# Editing a nanobody against a TetR family regulator

A tryptophan lies at one end of a helical stretch of the target, a putative TetR family transcriptional regulator from Microthrixaceae. The same helix presents a leucine and small alanines, flanked by basic residues on one side and glutamates on the other. Each change in binding described here is a computer model's assessment of a predicted interface, so neither structures nor outcomes are measured.

Target sequence: MAESATSKRERKKQATHLAITEAAWELFADHGYDATTVDDIAAAAEVSQRTFFRYFDSKEAVLFGAWRDEFDELARRMRERPVGEPPMAAMHEALISLAGYYKRQRAVRIQRARLVATSPNVGRYQQVTISPAFQAMLTDALAHRLGVDPTDDLRPALYAAVGMAVVRTATDRWLVDPDRLDLAQLVHAGFAALPGPTS

Starting nanobody: QVQLVESGGRLVQTGGSLRLSCAASGDISSIRFLGWFRQAPGKEREFVAAITWKFGNTYYADSVAGRFTISRDNAKNTVALQMNSLKPEDTAIYYCAAYVRIRGELEVGYWGQGTQVTVSS

Modelled complex:
């Protein structure tokens, strides 16, 4: 069966994206993140530097990979929670699920998190690109669940900020001893530690 | 030579979940990525998901992102596709695929026989 030009082009895009990702991570493991350049990655992936930039805007972008897919999965899990469930409970359950997803990618997650802490360029990418996208996704999902416009109601952004603080705190603790600590348990403990309305 | 054997395809209801598995054998060292494609009746085979063998980086088609999760078990030379929130549009034969380098190009060099997934309303 003949493959259409569009299907062939899409298959090549996917293969190129994967090849760049694999080459980058191999070099990061073998030679270190800071020592690896875009030129090194492009050469190892057998693409031009121009082709690299068609898929990724930076070395940092390759490091963070498919974070949009991860946020989409989180948004979906929040949407699927029972309609009457309190927004904080829905977010709590979705963030527990995300921690489980991270467990399947443990080595990548640990390496990325340590580079966020130690490399100014990686830390900036986290702060400027990743964290605002995460907060916006949580805010939007919570606004949807509450049935409010987030420009008119403080609760979605406030609840999102709380969720982000729990995840950040849990992740920081987990990175101290990732072999002995369980990230999902730390996220749960973080939500359990939040004061109730009367405390 | 690489052989790929899929399993797990069956009939499920809309909203249901299903886990596909693919076992790779033969020249495993030649495999760069493993992935899944699917083909509905009368349509072209389309990409679903792939995972890099060494580091587990994933890539998903837009139509399945957020619903499907690909994973690997390097000790068993297997890749799995966890399919959640299934829709009738997901009805297809699902093929395991191995990407290898052929004359400097990274291409799908090997296909499994396929496993049928049918999602009823």

Residues are numbered sequentially along each chain, without an antibody scheme. The nanobody uses its three binding loops (CDR1 to CDR3) and part of its framework. Each mutant is compared with the parent sequence, the best design at that point.

## 1. Thr52→Ser, Lys54→Arg, Phe55→Arg and Tyr59→Val

All four edits fall in CDR2. Thr52 grazes target Leu18 and Glu22, and Lys54 grazes Glu26. Phe55 rests on target Trp25, Glu26 and Ala29, and Tyr59 on Gln14, His17 and Leu18.

The mutant ranks better and becomes the parent sequence. Both arginines form salt bridges with target Glu26, and Arg55 also pairs with Asp30. Val59 lies against target His17, Leu18 and Thr21, while Ser52 has no lasting contact. The framework gains contacts with target Asp69, Glu73 and Tyr101, although some packing is lost elsewhere. Positive charge plausibly suits the acidic patch, but this mutant cannot separate the four contributions.

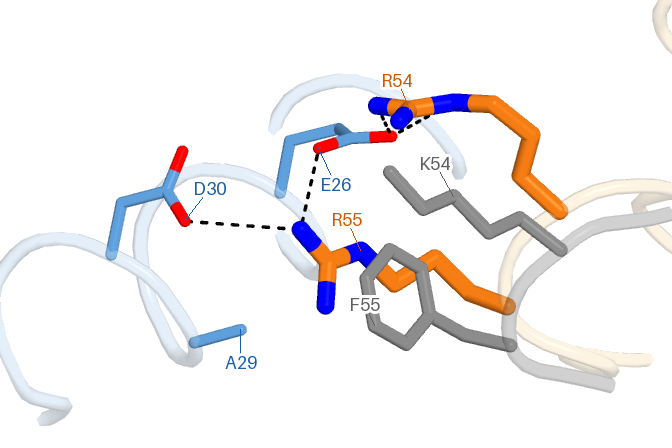
Phe55→Arg and Lys54→Arg near target Glu26, Ala29 and Asp30, with the old binder laid onto the new pose, old side chains gray, new ones orange and target residues blue. Each close-up shows one of several predicted models, with close polar atoms joined by dashes; some don't hold up in repeat predictions, and the text doesn't count them.

## 2. Arg54→Tyr, Gly56→Thr, Tyr99→Arg and Gly104→Ser

In CDR2, Arg54 pairs with target Glu26 and Gly56 brushes target Val108. In CDR3, Tyr99 covers target Ala15 and Leu18, and Gly104 just reaches Glu46.

The prediction is a large loss. No reliable binding arrangement emerges, so the cause is uncertain. Removing a salt bridge and placing charge on a nonpolar patch could both contribute.

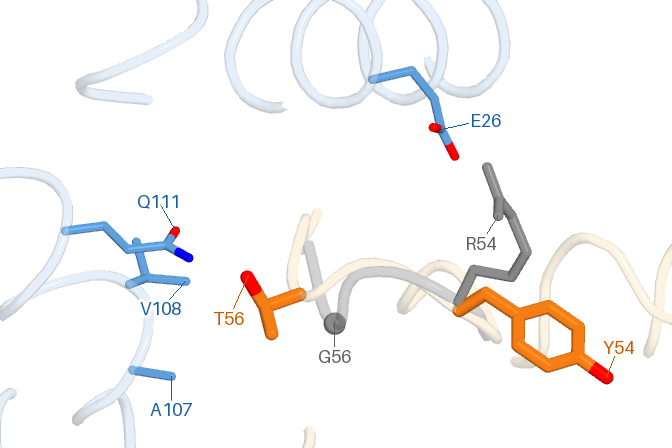
Arg54→Tyr and Gly56→Thr, laid onto the earlier pose, with target Glu26, Ala107, Val108 and Gln111.

## 3. Tyr99→Met

Here only binder Tyr99 changes, giving up the ring that lies on target Ala15 and Leu18. The mutant scores far below the parent sequence and cannot be placed with confidence. Methionine is nonpolar but flexible, which suggests that this spot needs tyrosine's shape as well as its hydrophobic surface.

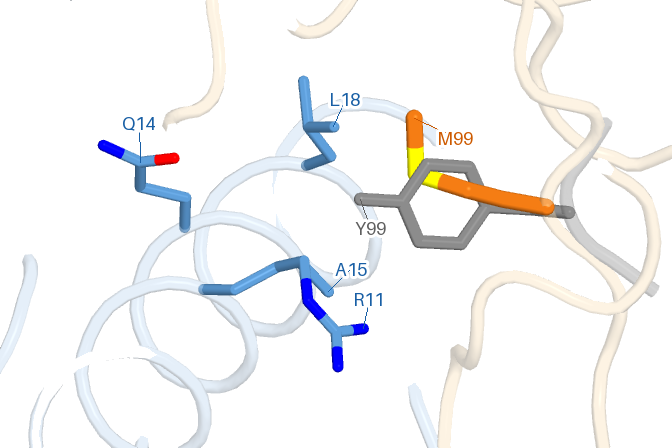
Tyr99→Met with target Arg11, Gln14, Ala15 and Leu18.

## 4. Phe33→Gly, Ala50→Ser, Gly56→Thr and Tyr99→Trp

Phe33 in CDR1, Ala50 in CDR2 and Tyr99 all contact target Leu18, while Gly56 skims target Val108. This combination comes out far behind in the prediction, with no dependable pose. Disturbing three of the leucine's neighbours probably spoils the fit around it, though no single edit can be blamed.

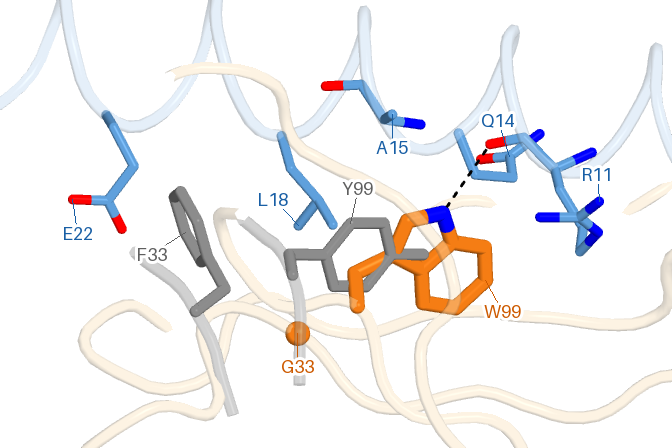
Tyr99→Trp and Phe33→Gly with target Arg11, Gln14, Ala15, Leu18 and Glu22.

## 5. Phe33→Leu

Binder Phe33 lies across target Leu18 and Glu22. Replacing it with leucine is predicted to be very harmful, and the model finds no convincing complex. A smaller, branched side chain presumably cannot supply the ring's broad, flat surface.

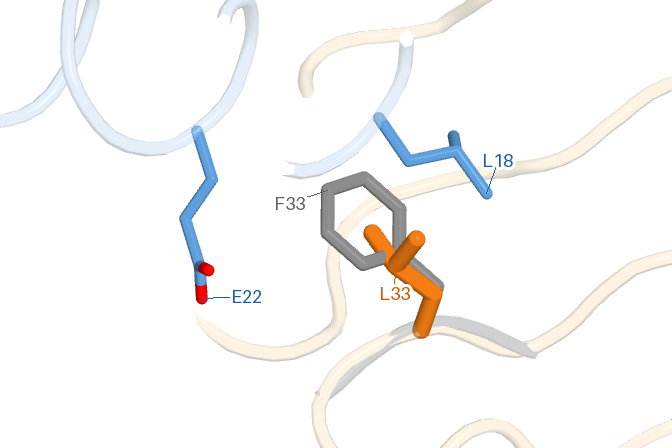
Phe33→Leu, laid onto the earlier pose, with target Leu18 and Glu22.

## 6. Arg32→Asp

This edit reverses the charge of a CDR1 residue that has only marginal contact with target Glu22 in the parent sequence. The mutant comes out ahead in the prediction and is carried forward.

Asp32 makes no persistent target contact. Binder Asn57 gains a hydrogen bond to target Glu22, while binder Arg55 loses its salt bridges to Glu26 and Asp30. These contacts do not readily explain the gain, which may be an indirect effect on the loops.

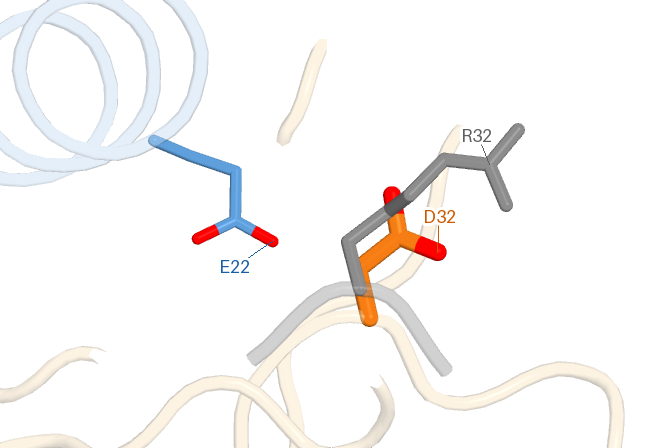
Arg32→Asp with target Glu22.

## 7. Phe33→Asn

A small polar amide replaces the binder ring that covers target Leu18 and Glu22. The mutant ranks far worse, and its position on the target is unresolved. Asparagine probably offers too little nonpolar surface to cover the leucine.

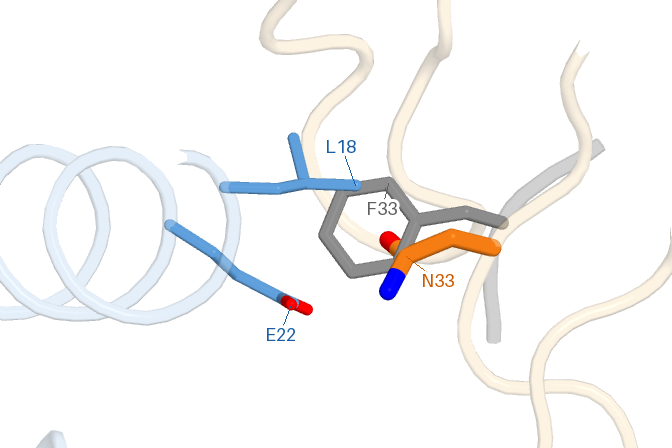
Phe33→Asn with target Leu18 and Glu22.

## 8. Asn57→Ser

Asn57 in CDR2 hydrogen-bonds to target Glu22 and leans on Trp25. Shortening it to serine brings a large predicted loss, without a trustworthy pose. Serine can still form hydrogen bonds, but may be too small to pack against the tryptophan.

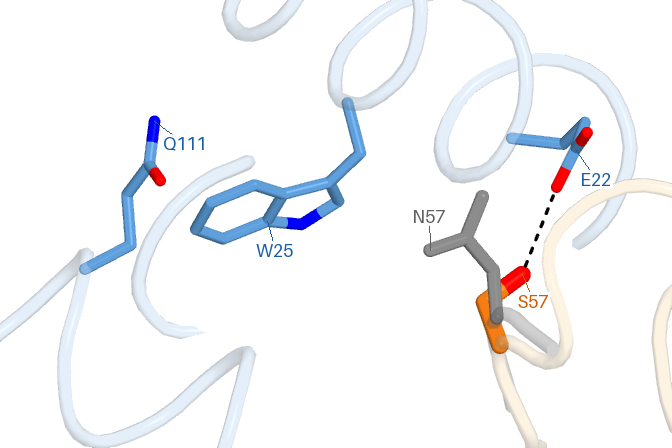
Asn57→Ser with target Glu22, Trp25 and Gln111.

## 9. Ser52→Thr, Gly56→Asp, Asn57→Lys and Leu106→Pro

Binder Ser52 and Asn57 both hydrogen-bond to target Glu22, and Asn57 also touches Trp25. Gly56 has no stable partner, and Leu106 in CDR3 sits against target Ala15.

The mutant scores far below the parent sequence, with no clear binding mode. Proline may distort CDR3, or the new charges may suit CDR2 poorly, but these possibilities cannot be distinguished.

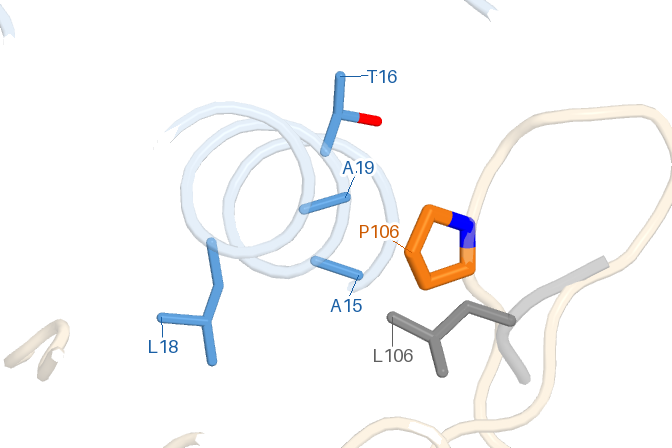
Leu106→Pro with target Ala15, Thr16, Leu18 and Ala19.

## 10. Phe33→Leu, Thr58→Ala, Glu105→Trp and Val108→Leu

Binder Phe33 contacts target Leu18 and Glu22, while Thr58 in CDR2 makes no consistent contact. In CDR3, Glu105 forms a salt bridge with target Lys12, and the binder's Val108 grazes target Arg11.

Together the edits are predicted to be very harmful, leaving the pose uncertain. Phe33→Leu, damaging alone in mutant 5, could account for this, so little is learned about the other three.

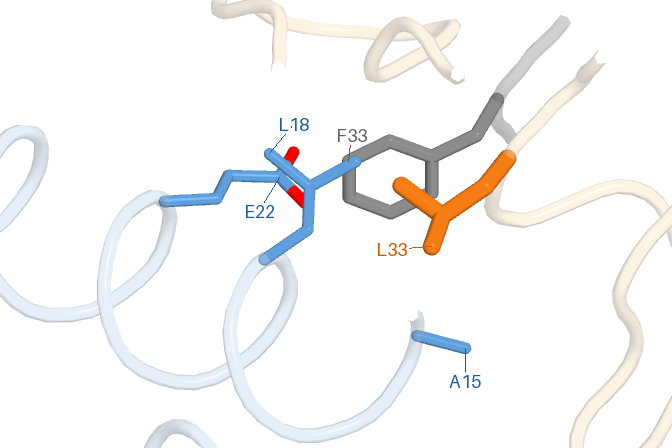
Phe33→Leu with target Ala15, Leu18 and Glu22.

## 11. Asn57→Ile

A branched hydrocarbon replaces the binder amide that bonds to target Glu22 and touches Trp25. The mutant scores far above the parent sequence and takes its place.

Ile57 keeps the Trp25 contact, while the hydrogen bonds from binder positions 52 and 57 to Glu22 disappear. Framework Thr69 now meets target Tyr101 and Gln105, and binder Leu106 reaches Leu18. Taken with the serine result, this suggests that nonpolar bulk against the tryptophan matters more than hydrogen bonding here.

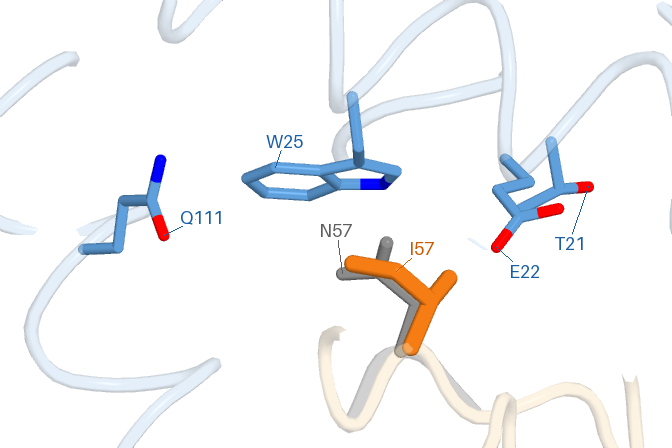
Asn57→Ile with target Thr21, Glu22, Trp25 and Gln111.

## 12. Val59→Tyr

This edit restores the starting residue where binder Val59 nestles against target His17, Leu18 and Thr21. The mutant ranks far worse.

Tyr59 retains the Leu18 and Thr21 contacts and adds hydrogen bonding to target Glu22, including its backbone. However, binder Ile57 leaves Trp25, and Thr69 leaves target Tyr101 and Gln105. The larger ring seems to displace its neighbours, hinting that valine contributes to the gain in mutant 1.

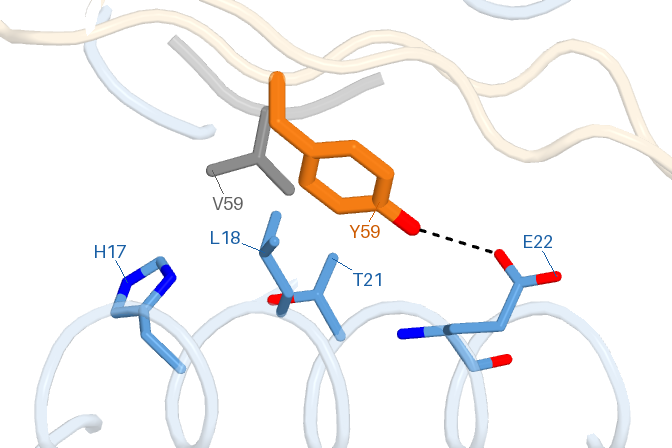
Val59→Tyr with target His17, Leu18, Thr21 and Glu22.

## 13. Gly104→Tyr

Gly104 in CDR3 only lightly touches target Glu46. With tyrosine there, the design comes out far behind in the prediction and has no credible pose. The slight original contact does not explain this, but the loop may need glycine's small size or backbone freedom.

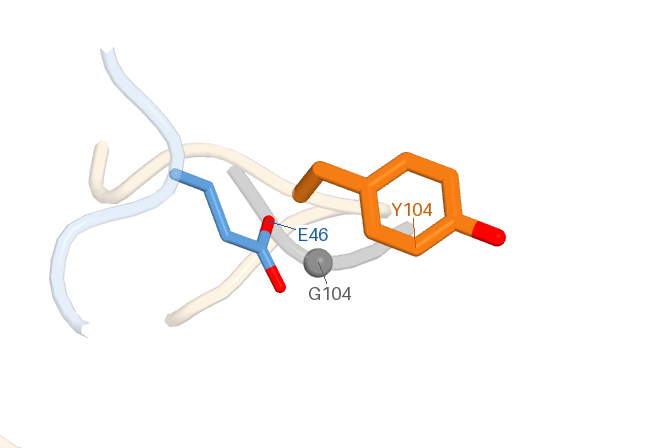
Gly104→Tyr, laid onto the earlier pose, with target Glu46.

## 14. Ala50→Val

The methyl group of binder Ala50 abuts target Leu18. Enlarging it to valine gives a large predicted loss. Val50 still contacts Leu18, and binder Arg54 even gains salt bridges to target Glu22 and Glu26, so the contacts leave the result unexplained. Crowding around the leucine is one possibility.

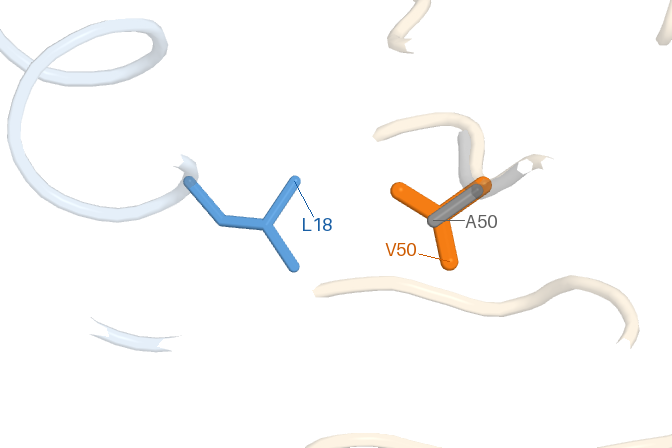
Ala50→Val with target Leu18.

## 15. Phe33→Met

A flexible thioether replaces the binder ring beside target Leu18 and Glu22. The mutant ranks far worse, and the model cannot settle on a complex. As with leucine, hydrophobicity without the aromatic shape appears insufficient.

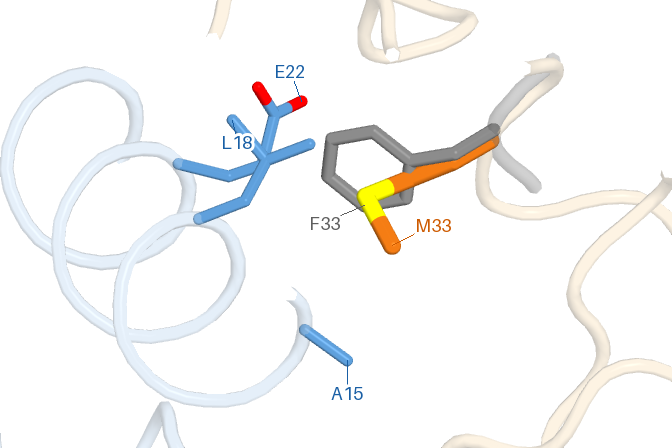
Phe33→Met with target Ala15, Leu18 and Glu22.

## What the predictions favor

The best design is mutant 11, which ranks far better than the start and has a confidently predicted interface. It carries Arg32→Asp, Thr52→Ser, Lys54→Arg, Phe55→Arg, Asn57→Ile and Tyr59→Val.

Final sequence: QVQLVESGGRLVQTGGSLRLSCAASGDISSIDFLGWFRQAPGKEREFVAAISWRRGITVYADSVAGRFTISRDNAKNTVALQMNSLKPEDTAIYYCAAYVRIRGELEVGYWGQGTQVTVSS

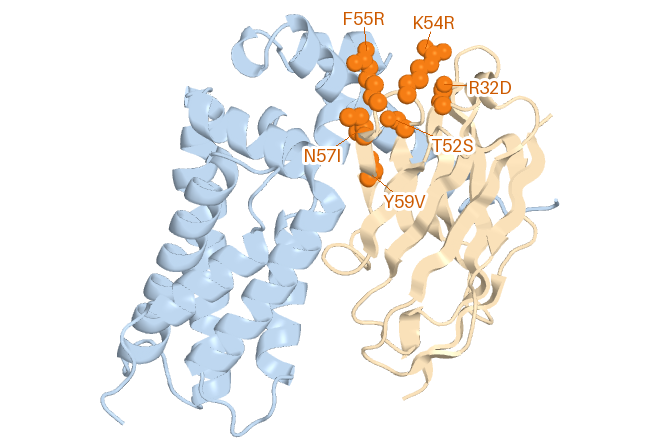
The final complex, with the target pale blue, the binder pale orange and side chains that differ from the start as orange spheres.

The predictions favor a close nonpolar fit around target Leu18: phenylalanine at binder position 33, tyrosine at 99, a small alanine at 50 and a compact valine at 59. Binder Phe47 and Leu106 complete this cluster. Against target Trp25, they favor isoleucine at 57 over asparagine or serine. Aspartate is preferred to arginine at 32, for reasons that remain unclear.

Around this core, modelled salt bridges join binder Arg55, Lys87 and Glu105 to target Glu26, Glu73 and Lys12, respectively, though none of these binder residues is edited alone. The predictions argue against removing the rings at 33 and 99, adding bulk at 50, 59 or 104, or trading snug packing for extra hydrogen bonds.